# A nanobody against a Uma2 family endonuclease

The target, a Uma2 family endonuclease from Cyanophyceae (possibly one domain of it): MIALSDKTPMSFDEFVEWYPEDAEHRYELKRGVVIEMPKPRGKHSRVAGDLAYELGSAIRQVHQPWFIPKECLLKIADDTGYEPDIVVLDAAFISDEPRWERESIITSGQSIKLAVEVVSTNWRTDYLIKMADYEAMGIPEYWILGAT

The starting nanobody: QVQLQESGGGLVQAGGSLRLSCAASGRTYIIRIVGWFRKAPGKEREFVAAINLDSGNTYYADSVKGRFAFSRDNAKNTVYLQMNSLKPEDTAVYYCVAAVFATVDRSDERAYAYWGQGTQVTVSS

Modelled complex:
């Protein structure tokens, strides 16, 4: 993780306006600080892809209106935004999401069934903060999985 | 991508005991809940019991509470259902089931993406 700004805290809306349209790097906003996310290695990318396929298959079998978007940004707070490796959304709540259609932004934990992070190292401390944020947002289920 | 294999069914006299086993293979790391449903002749399939693999919490249908109990062997990806004080009404095909999402209604059979082939339990009077 690489912090890109240390002058004044950036708001979530400023972060969205700042976010580059080209997909060269992925970014998160942590307590007003923009963090450049490490580029995924091939093992991480394959684990995440295989898991998304398995989750998609399981969703079809439970007959729920759930789906996995290719990308979406979660507004955790006015100064914090995360983009998990995989998120399962509930289409029944999407019409209530004011920023979904135009911006692919989710603002309510009611819209989310599962958030998944695929990690390549042991860094439990950093993910404890994320777990607490997801729980406070009301996300009912959160996984941290090793990329082994 | 997950296979479930039941074992331990059979014929037993009323008041007896059986232990069912459910071994999971394949991509087992995606499973959050393991449970049992049963189907008796002339009846609809019904929930029996479930265990949340992360919390260890167990859930039982009222008809089996106090008589059935879960245990598991973490090293073998296997859960066990100990069935004590069996009654003729417990006669059924027992299906091991697994759910990917921990937040589903555990008693709803539609919540379970994976199903075993079933094992017959017959309790004679």

On the target, the site spans a helical stretch (Asp50 to Gln61), the following loop (Val62 to Trp66), and strand residues Lys113, Leu114, Glu141 and Trp143, with Pro140 in an adjoining loop. The starting binder meets it through CDR1 and CDR3. Numbering is sequential along each chain and follows no antibody scheme.

All structures and effects on binding here are computed, not measured. Each round makes swaps in the running best binder and is judged against it.

## Round 1

Arg27Lys in CDR1 accompanies Thr103Ser in CDR3. Arg27 packs against and forms salt bridges with target Asp50 and Glu54, while Thr103 rests on target Pro140.

By the model, the variant is more likely to bind, and it becomes the running best. Lys27 keeps both salt bridges. Ser103 stays against target Pro140 and adds a backbone hydrogen bond to target Glu141. Shedding a methyl group may let the loop settle closer, though either swap could be responsible.

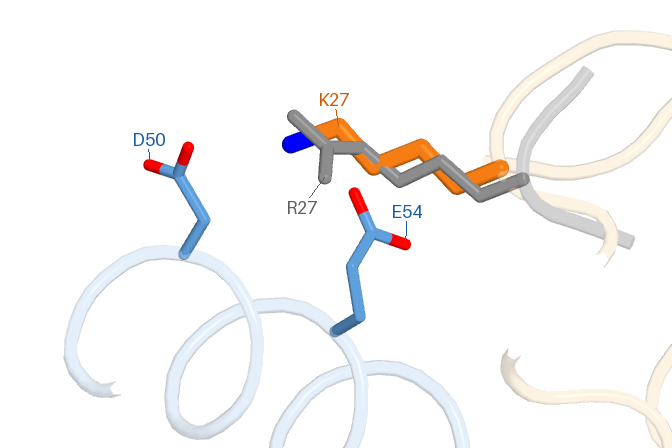
Arg27Lys beside target Asp50 and Glu54, with the old side chain gray, the new one orange and target residues blue. The close-ups each come from a single predicted structure, whose polar contacts are dashed; only those that persist from model to model count as bonds in the text.

## Round 2

The swaps are Arg32His and Phe101Tyr. Arg32 in CDR1 lies against target Trp143, and Phe101 in CDR3 sits among target Leu55, Ile59, Trp66 and Leu114.

The model rates this design far less likely to bind and cannot place it reliably. Tyrosine's hydroxyl may be costly in such nonpolar surroundings, and histidine may cover the tryptophan less well than arginine does.

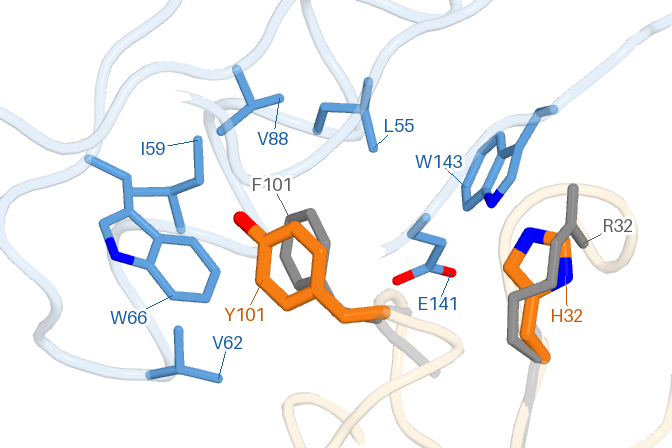
Phe101Tyr and Arg32His laid onto the earlier pose, with target Leu55, Ile59, Trp66 and Trp143.

## Round 3

Arg32Phe and Phe101Val replace the same residues, one facing target Trp143 and the other the hydrophobic patch around target Trp66.

Predicted binding is far less likely, and no dependable pose emerges. Valine is nonpolar but probably too short to fill the patch, although the rigid, uncharged ring at binder position 32 could also be at fault.

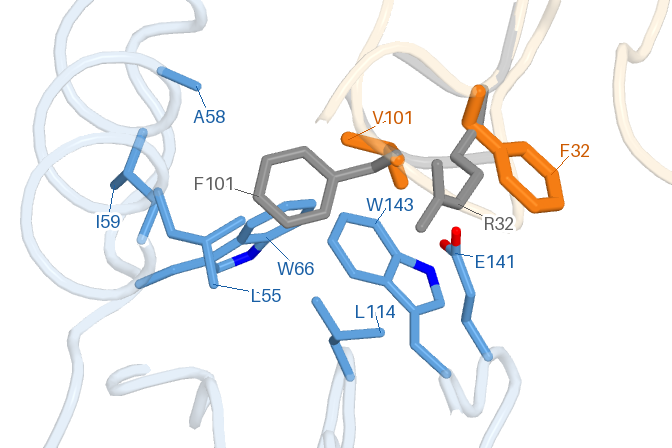
Phe101Val and Arg32Phe laid onto the earlier pose, with target Leu55, Trp66, Leu114 and Trp143.

## Round 4

CDR1 receives Tyr29His and Ile30Gln. Tyr29 grazes target Asp50 and Leu51, and Ile30 leans on target Glu54.

The pair leaves the nanobody far less likely to bind, by the model, with its placement uncertain. Both swaps make the loop less hydrophobic, which may loosen its fit against the helix.

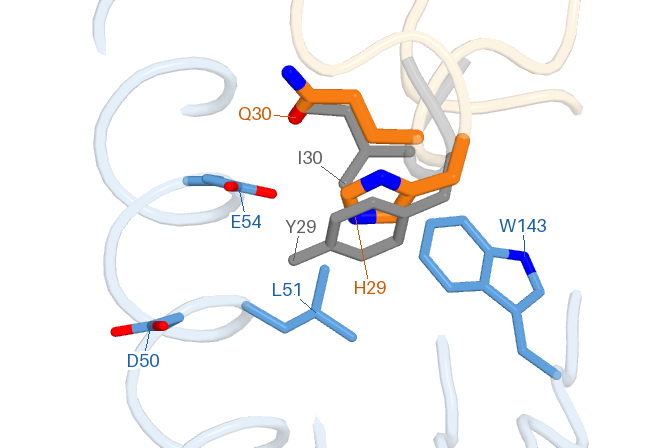
Ile30Gln and Tyr29His near target Asp50, Leu51, Glu54 and Trp143.

## Round 5

Tyr29Ser removes the ring that brushes target Asp50 and Leu51, and Arg32Gln removes the charge lying against target Trp143.

This variant is computed to be less likely to bind. Gln32 still meets the tryptophan, but Ser29 has no stable contact. Binder Phe101 gains target Val88, while binder Ala113 loses target Gln61. The cost may lie in the missing ring, or in losing an attraction between arginine's charge and the aromatic face.

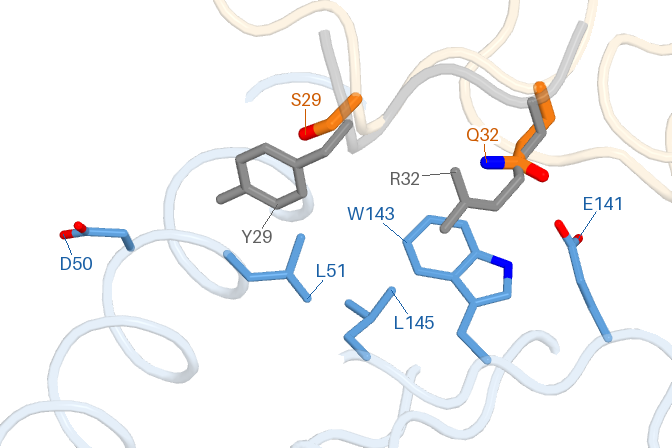
Arg32Gln and Tyr29Ser with target Asp50, Leu51, Glu141 and Trp143.

## Round 6

Lys27Asn and Val100Asn introduce two amides. Lys27 pairs with target Asp50 and Glu54, and Val100 in CDR3 sits against target Ala58.

Binding becomes far less likely in the model. Asn27 forms neither salt bridge, and Asn100 only skims target Leu55, Ala58, Glu141 and Trp143. Lost charge pairing and looser nonpolar packing plausibly outweigh a new contact between binder Ile30 and target Leu51.

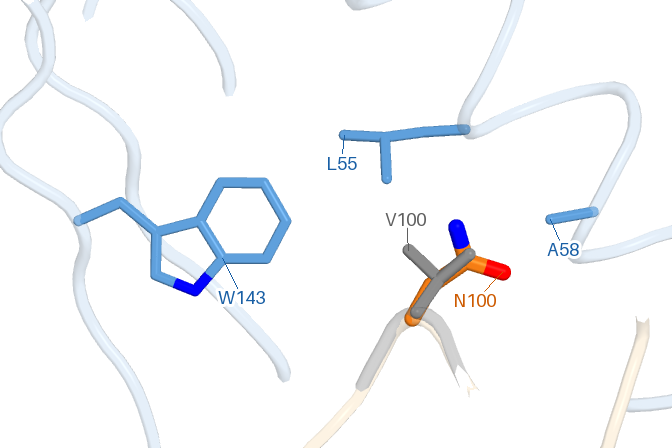
Val100Asn with target Leu55, Ala58 and Trp143.

## Round 7

Tyr112Trp and Tyr114Ile alter the end of CDR3, where the tyrosines lightly touch target Val62 and Glu54, respectively.

The model finds the result less likely to bind. Neither new side chain holds a contact. Binder Gln1 loses its backbone hydrogen bond to target Glu54, and binder Ala113 leaves target Ala58 and Gln61. This suggests that one or both tyrosines help position other parts of the interface.

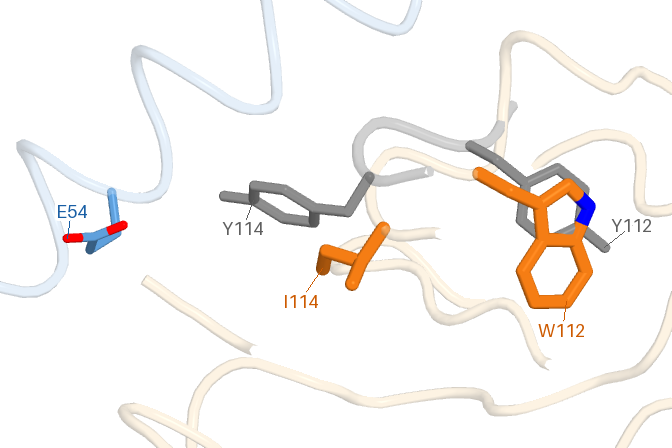
Tyr114Ile and Tyr112Trp with target Glu54.

## Round 8

Tyr29Leu comes with the reversal Ser103Thr. Tyr29 sits at the edge of target Asp50 and Leu51, and Ser103 engages target Pro140 and Glu141.

By the model, this design is less likely to bind. Leu29 makes no lasting contact, and Thr103 keeps the proline but loses the backbone hydrogen bond. That mirrors round 1 and points toward serine, although neither round tests it alone.

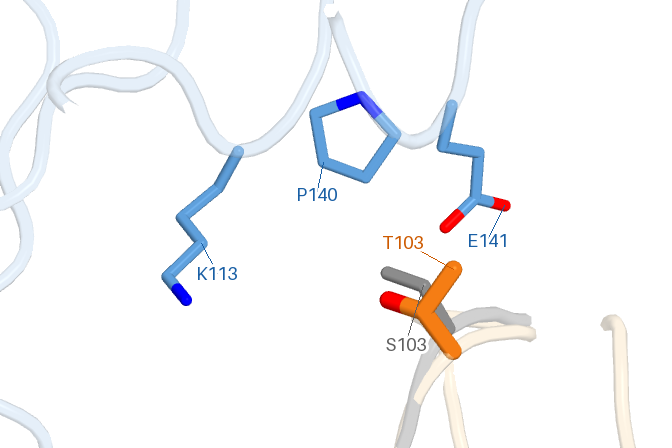
Ser103Thr beside target Lys113, Pro140 and Glu141.

## Round 9

The swaps are Ile30Leu and Tyr112Glu. Ile30 rests against target Glu54, while Tyr112 just reaches target Val62.

The prediction is a binder far less likely to bind, with no trustworthy pose. Altered branching at position 30 or a charge replacing the ring at 112 might disturb the binder's loops, but there are no contacts to show which.

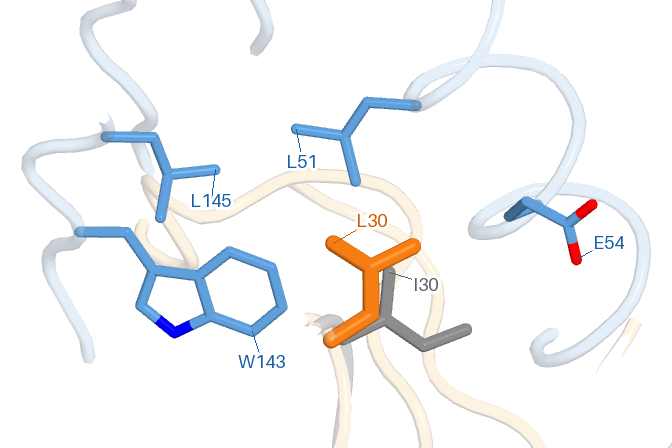
Ile30Leu laid onto the earlier pose, with target Leu51, Glu54, Trp143 and Leu145.

## Round 10

CDR3 takes Val100Glu and Ala111Met. Val100 contacts target Ala58, and Ala111 grazes target Val62.

The variant is far less likely to bind according to the model, which cannot settle on its position. Glutamate would bring negative charge to a nonpolar spot near target Glu54, and methionine may crowd the target's loop. The round 1 design remains the running best.

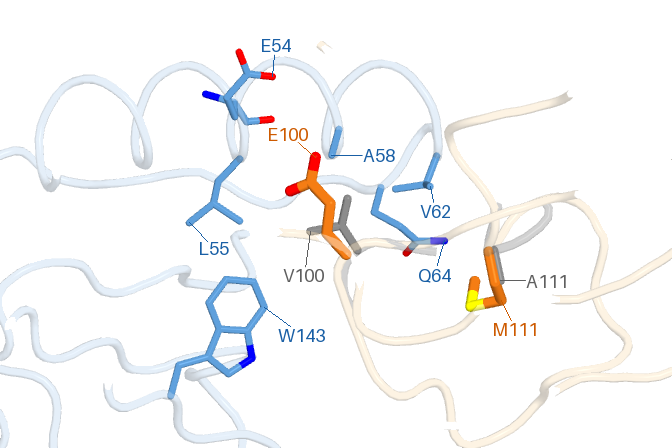
Val100Glu and Ala111Met laid onto the earlier pose, with target Glu54, Leu55, Ala58 and Val62.

## Round 11

Ser55Asp in CDR2 and Val104Ile in CDR3 change residues that have no steady hold on the target.

The model judges this design more likely to bind, and both swaps are carried forward. Neither new residue makes a stable contact, while binder Phe101 loses target Leu55 and binder Ala113 loses target Gln61. The contacts do not explain the gain.

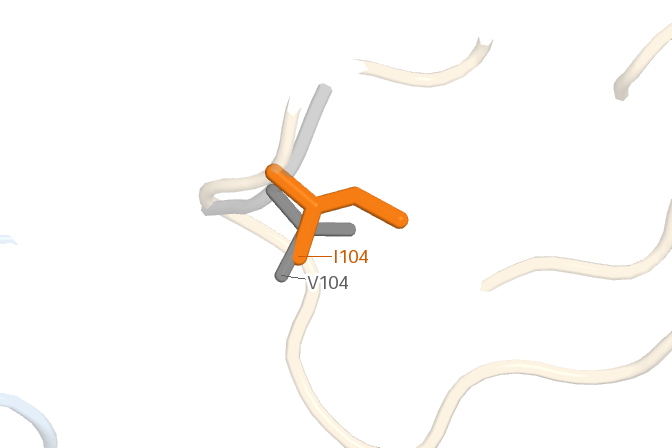
Val104Ile, with no target residue close enough to be drawn.

## Round 12

Val34Ile in CDR1 joins Phe101Leu, Arg106Tyr and Ala111Asp in CDR3. Phe101 now touches target Ile59, Trp66, Val88 and Leu114, and Ala111 brushes target Val62. Val34 and Arg106 have no regular target partner.

Together the swaps make binding more likely, by the model, giving a new running best. Leu101 lies against target Trp66, Lys113 and Leu114. Asp111 also meets that tryptophan, and both it and binder Asp108 hydrogen-bond to target Gln64. Binder Val100 and Ser103 gain packing against target Leu55 and Pro140, respectively, while Ile34 and Tyr106 remain without steady contacts.

Leucine may let CDR3 seat differently while staying hydrophobic, and aspartate is a natural acceptor for glutamine's amide. No single swap can claim the gain.

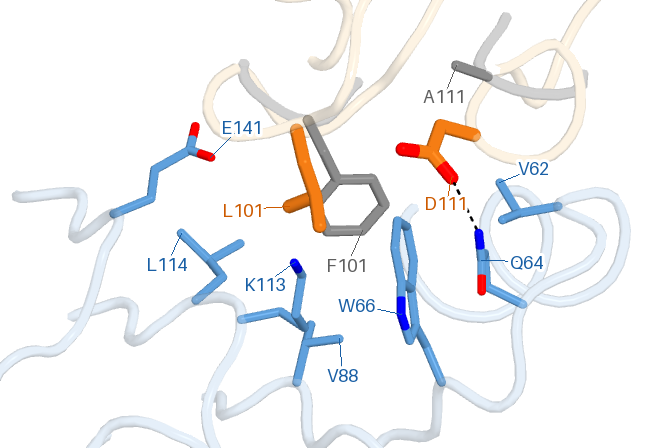
Phe101Leu and Ala111Asp with target Gln64, Trp66, Lys113 and Leu114.

## Round 13

This round combines Ile30Arg, Arg32Tyr, Asp111Phe and Tyr114Phe. On the target, Ile30 meets Glu54, Arg32 meets Trp143, Asp111 engages Gln64 and Trp66, and Tyr114 now rests on Ala58.

The modelled variant is far less likely to bind and has no reliable pose. Phenylalanine cannot reproduce the side-chain hydrogen bonding of aspartate, which is one plausible cause, but all four swaps disturb contacting residues.

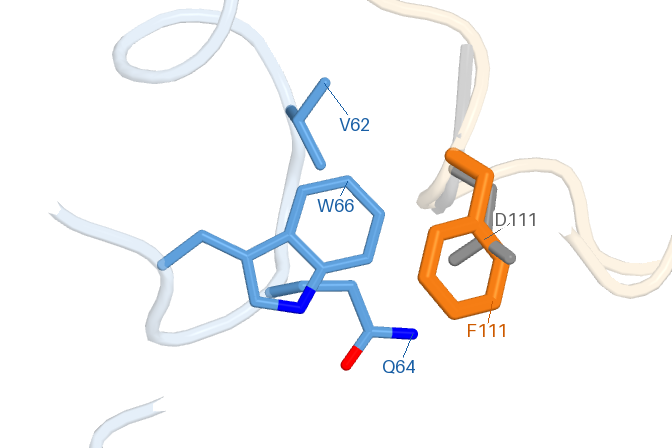
Asp111Phe laid onto the earlier pose, with target Val62, Gln64 and Trp66.

## Round 14

Lys27Arg, Ile34Val, Leu101Phe and Asp111Ala restore starting residues. Lys27 lies against target Glu54, Leu101 against target Trp66, Lys113 and Leu114, and Asp111 against target Gln64 and Trp66. Ile34 has no steady contact.

By the model, the reversal is far less likely to bind. Arg27 forms salt bridges with target Asp50 and Glu54, and Phe101 recovers its earlier partners. However, both hydrogen bonds to target Gln64 vanish, as does the packing that binder Val100 and Ser103 gained in round 12. The CDR3 arrangement appears to matter more than the restored salt bridges.

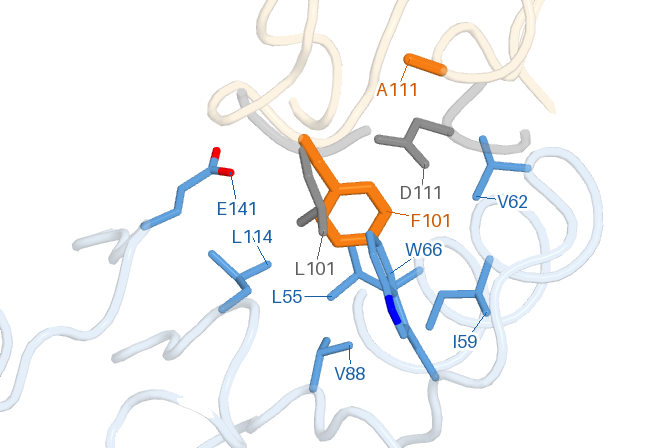
Leu101Phe and Asp111Ala with target Ile59, Val62, Trp66, Val88 and Leu114.

## Round 15

The swaps are Lys27Asn, Arg32Ile, Val100Met and Leu101Lys. Lys27 touches target Glu54, Arg32 touches target Trp143, Val100 covers target Leu55 and Ala58, and Leu101 meets target Trp66, Lys113 and Leu114.

The model makes this design far less likely to bind and finds no convincing placement, so the running best stands. Lys101 would put positive charge on a hydrophobic patch beside target Lys113, a likely penalty, though the other swaps may contribute.

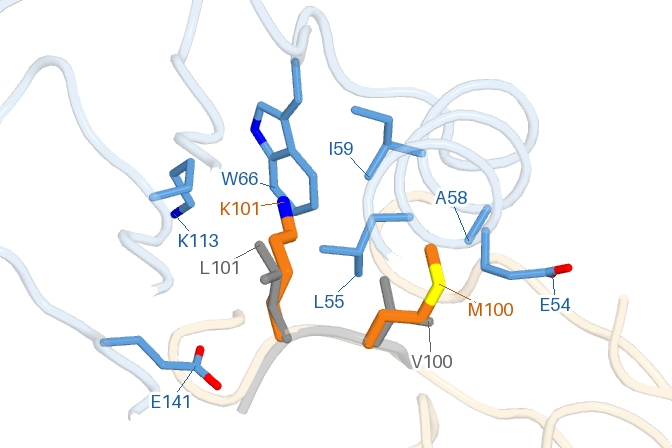
Leu101Lys and Val100Met laid onto the earlier pose, with target Leu55, Ala58, Trp66 and Lys113.

## The resulting design

The overall best is the design from round 12: QVQLQESGGGLVQAGGSLRLSCAASGKTYIIRIIGWFRKAPGKEREFVAAINLDDGNTYYADSVKGRFAFSRDNAKNTVYLQMNSLKPEDTAVYYCVAAVLASIDYSDERDYAYWGQGTQVTVSS

It carries Arg27Lys, Val34Ile, Ser55Asp, Phe101Leu, Thr103Ser, Val104Ile, Arg106Tyr and Ala111Asp. The model places it confidently and rates it far more likely to bind than the starting nanobody.

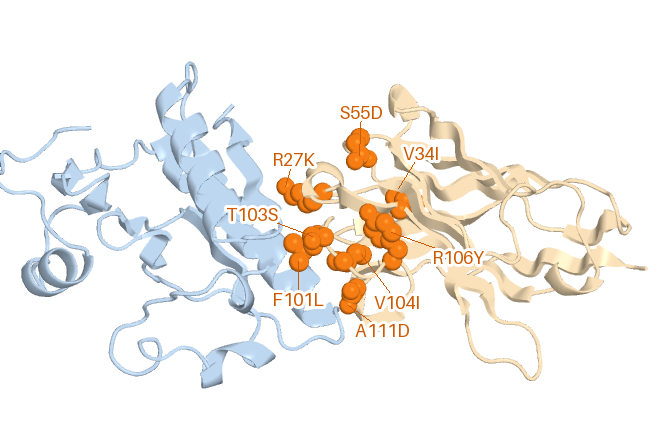
The whole final complex, target pale blue and binder pale orange, with side chains that differ from the start as orange spheres.

## What this target wants from a binder

The predictions favor an interface carried mainly by CDR3. At its center, compact, nonpolar Val100 covers target Leu55 and Ala58, and Leu101 meets target Trp66, Lys113 and Leu114. Polar contacts flank this pair. The small Ala102 and Ser103 make backbone hydrogen bonds to target Glu141, Asp108 and Asp111 bond to target Gln64, and Arg110 pairs backbone to backbone with target His63.

In CDR1, the favored arrangement sets Lys27 and Ile30 against target Glu54, with the long, cationic Arg32 on target Trp143. The binder's Gln1, Ala113 and Tyr114 add contacts along the helix.

The predictions argue against polar or charged side chains at binder positions 100 and 101, bulky ones at 111, and replacing Ile30, Arg32 or the tyrosines at 29, 112 and 114. Because every round changes several residues, these preferences are better supported in combination than at any single position.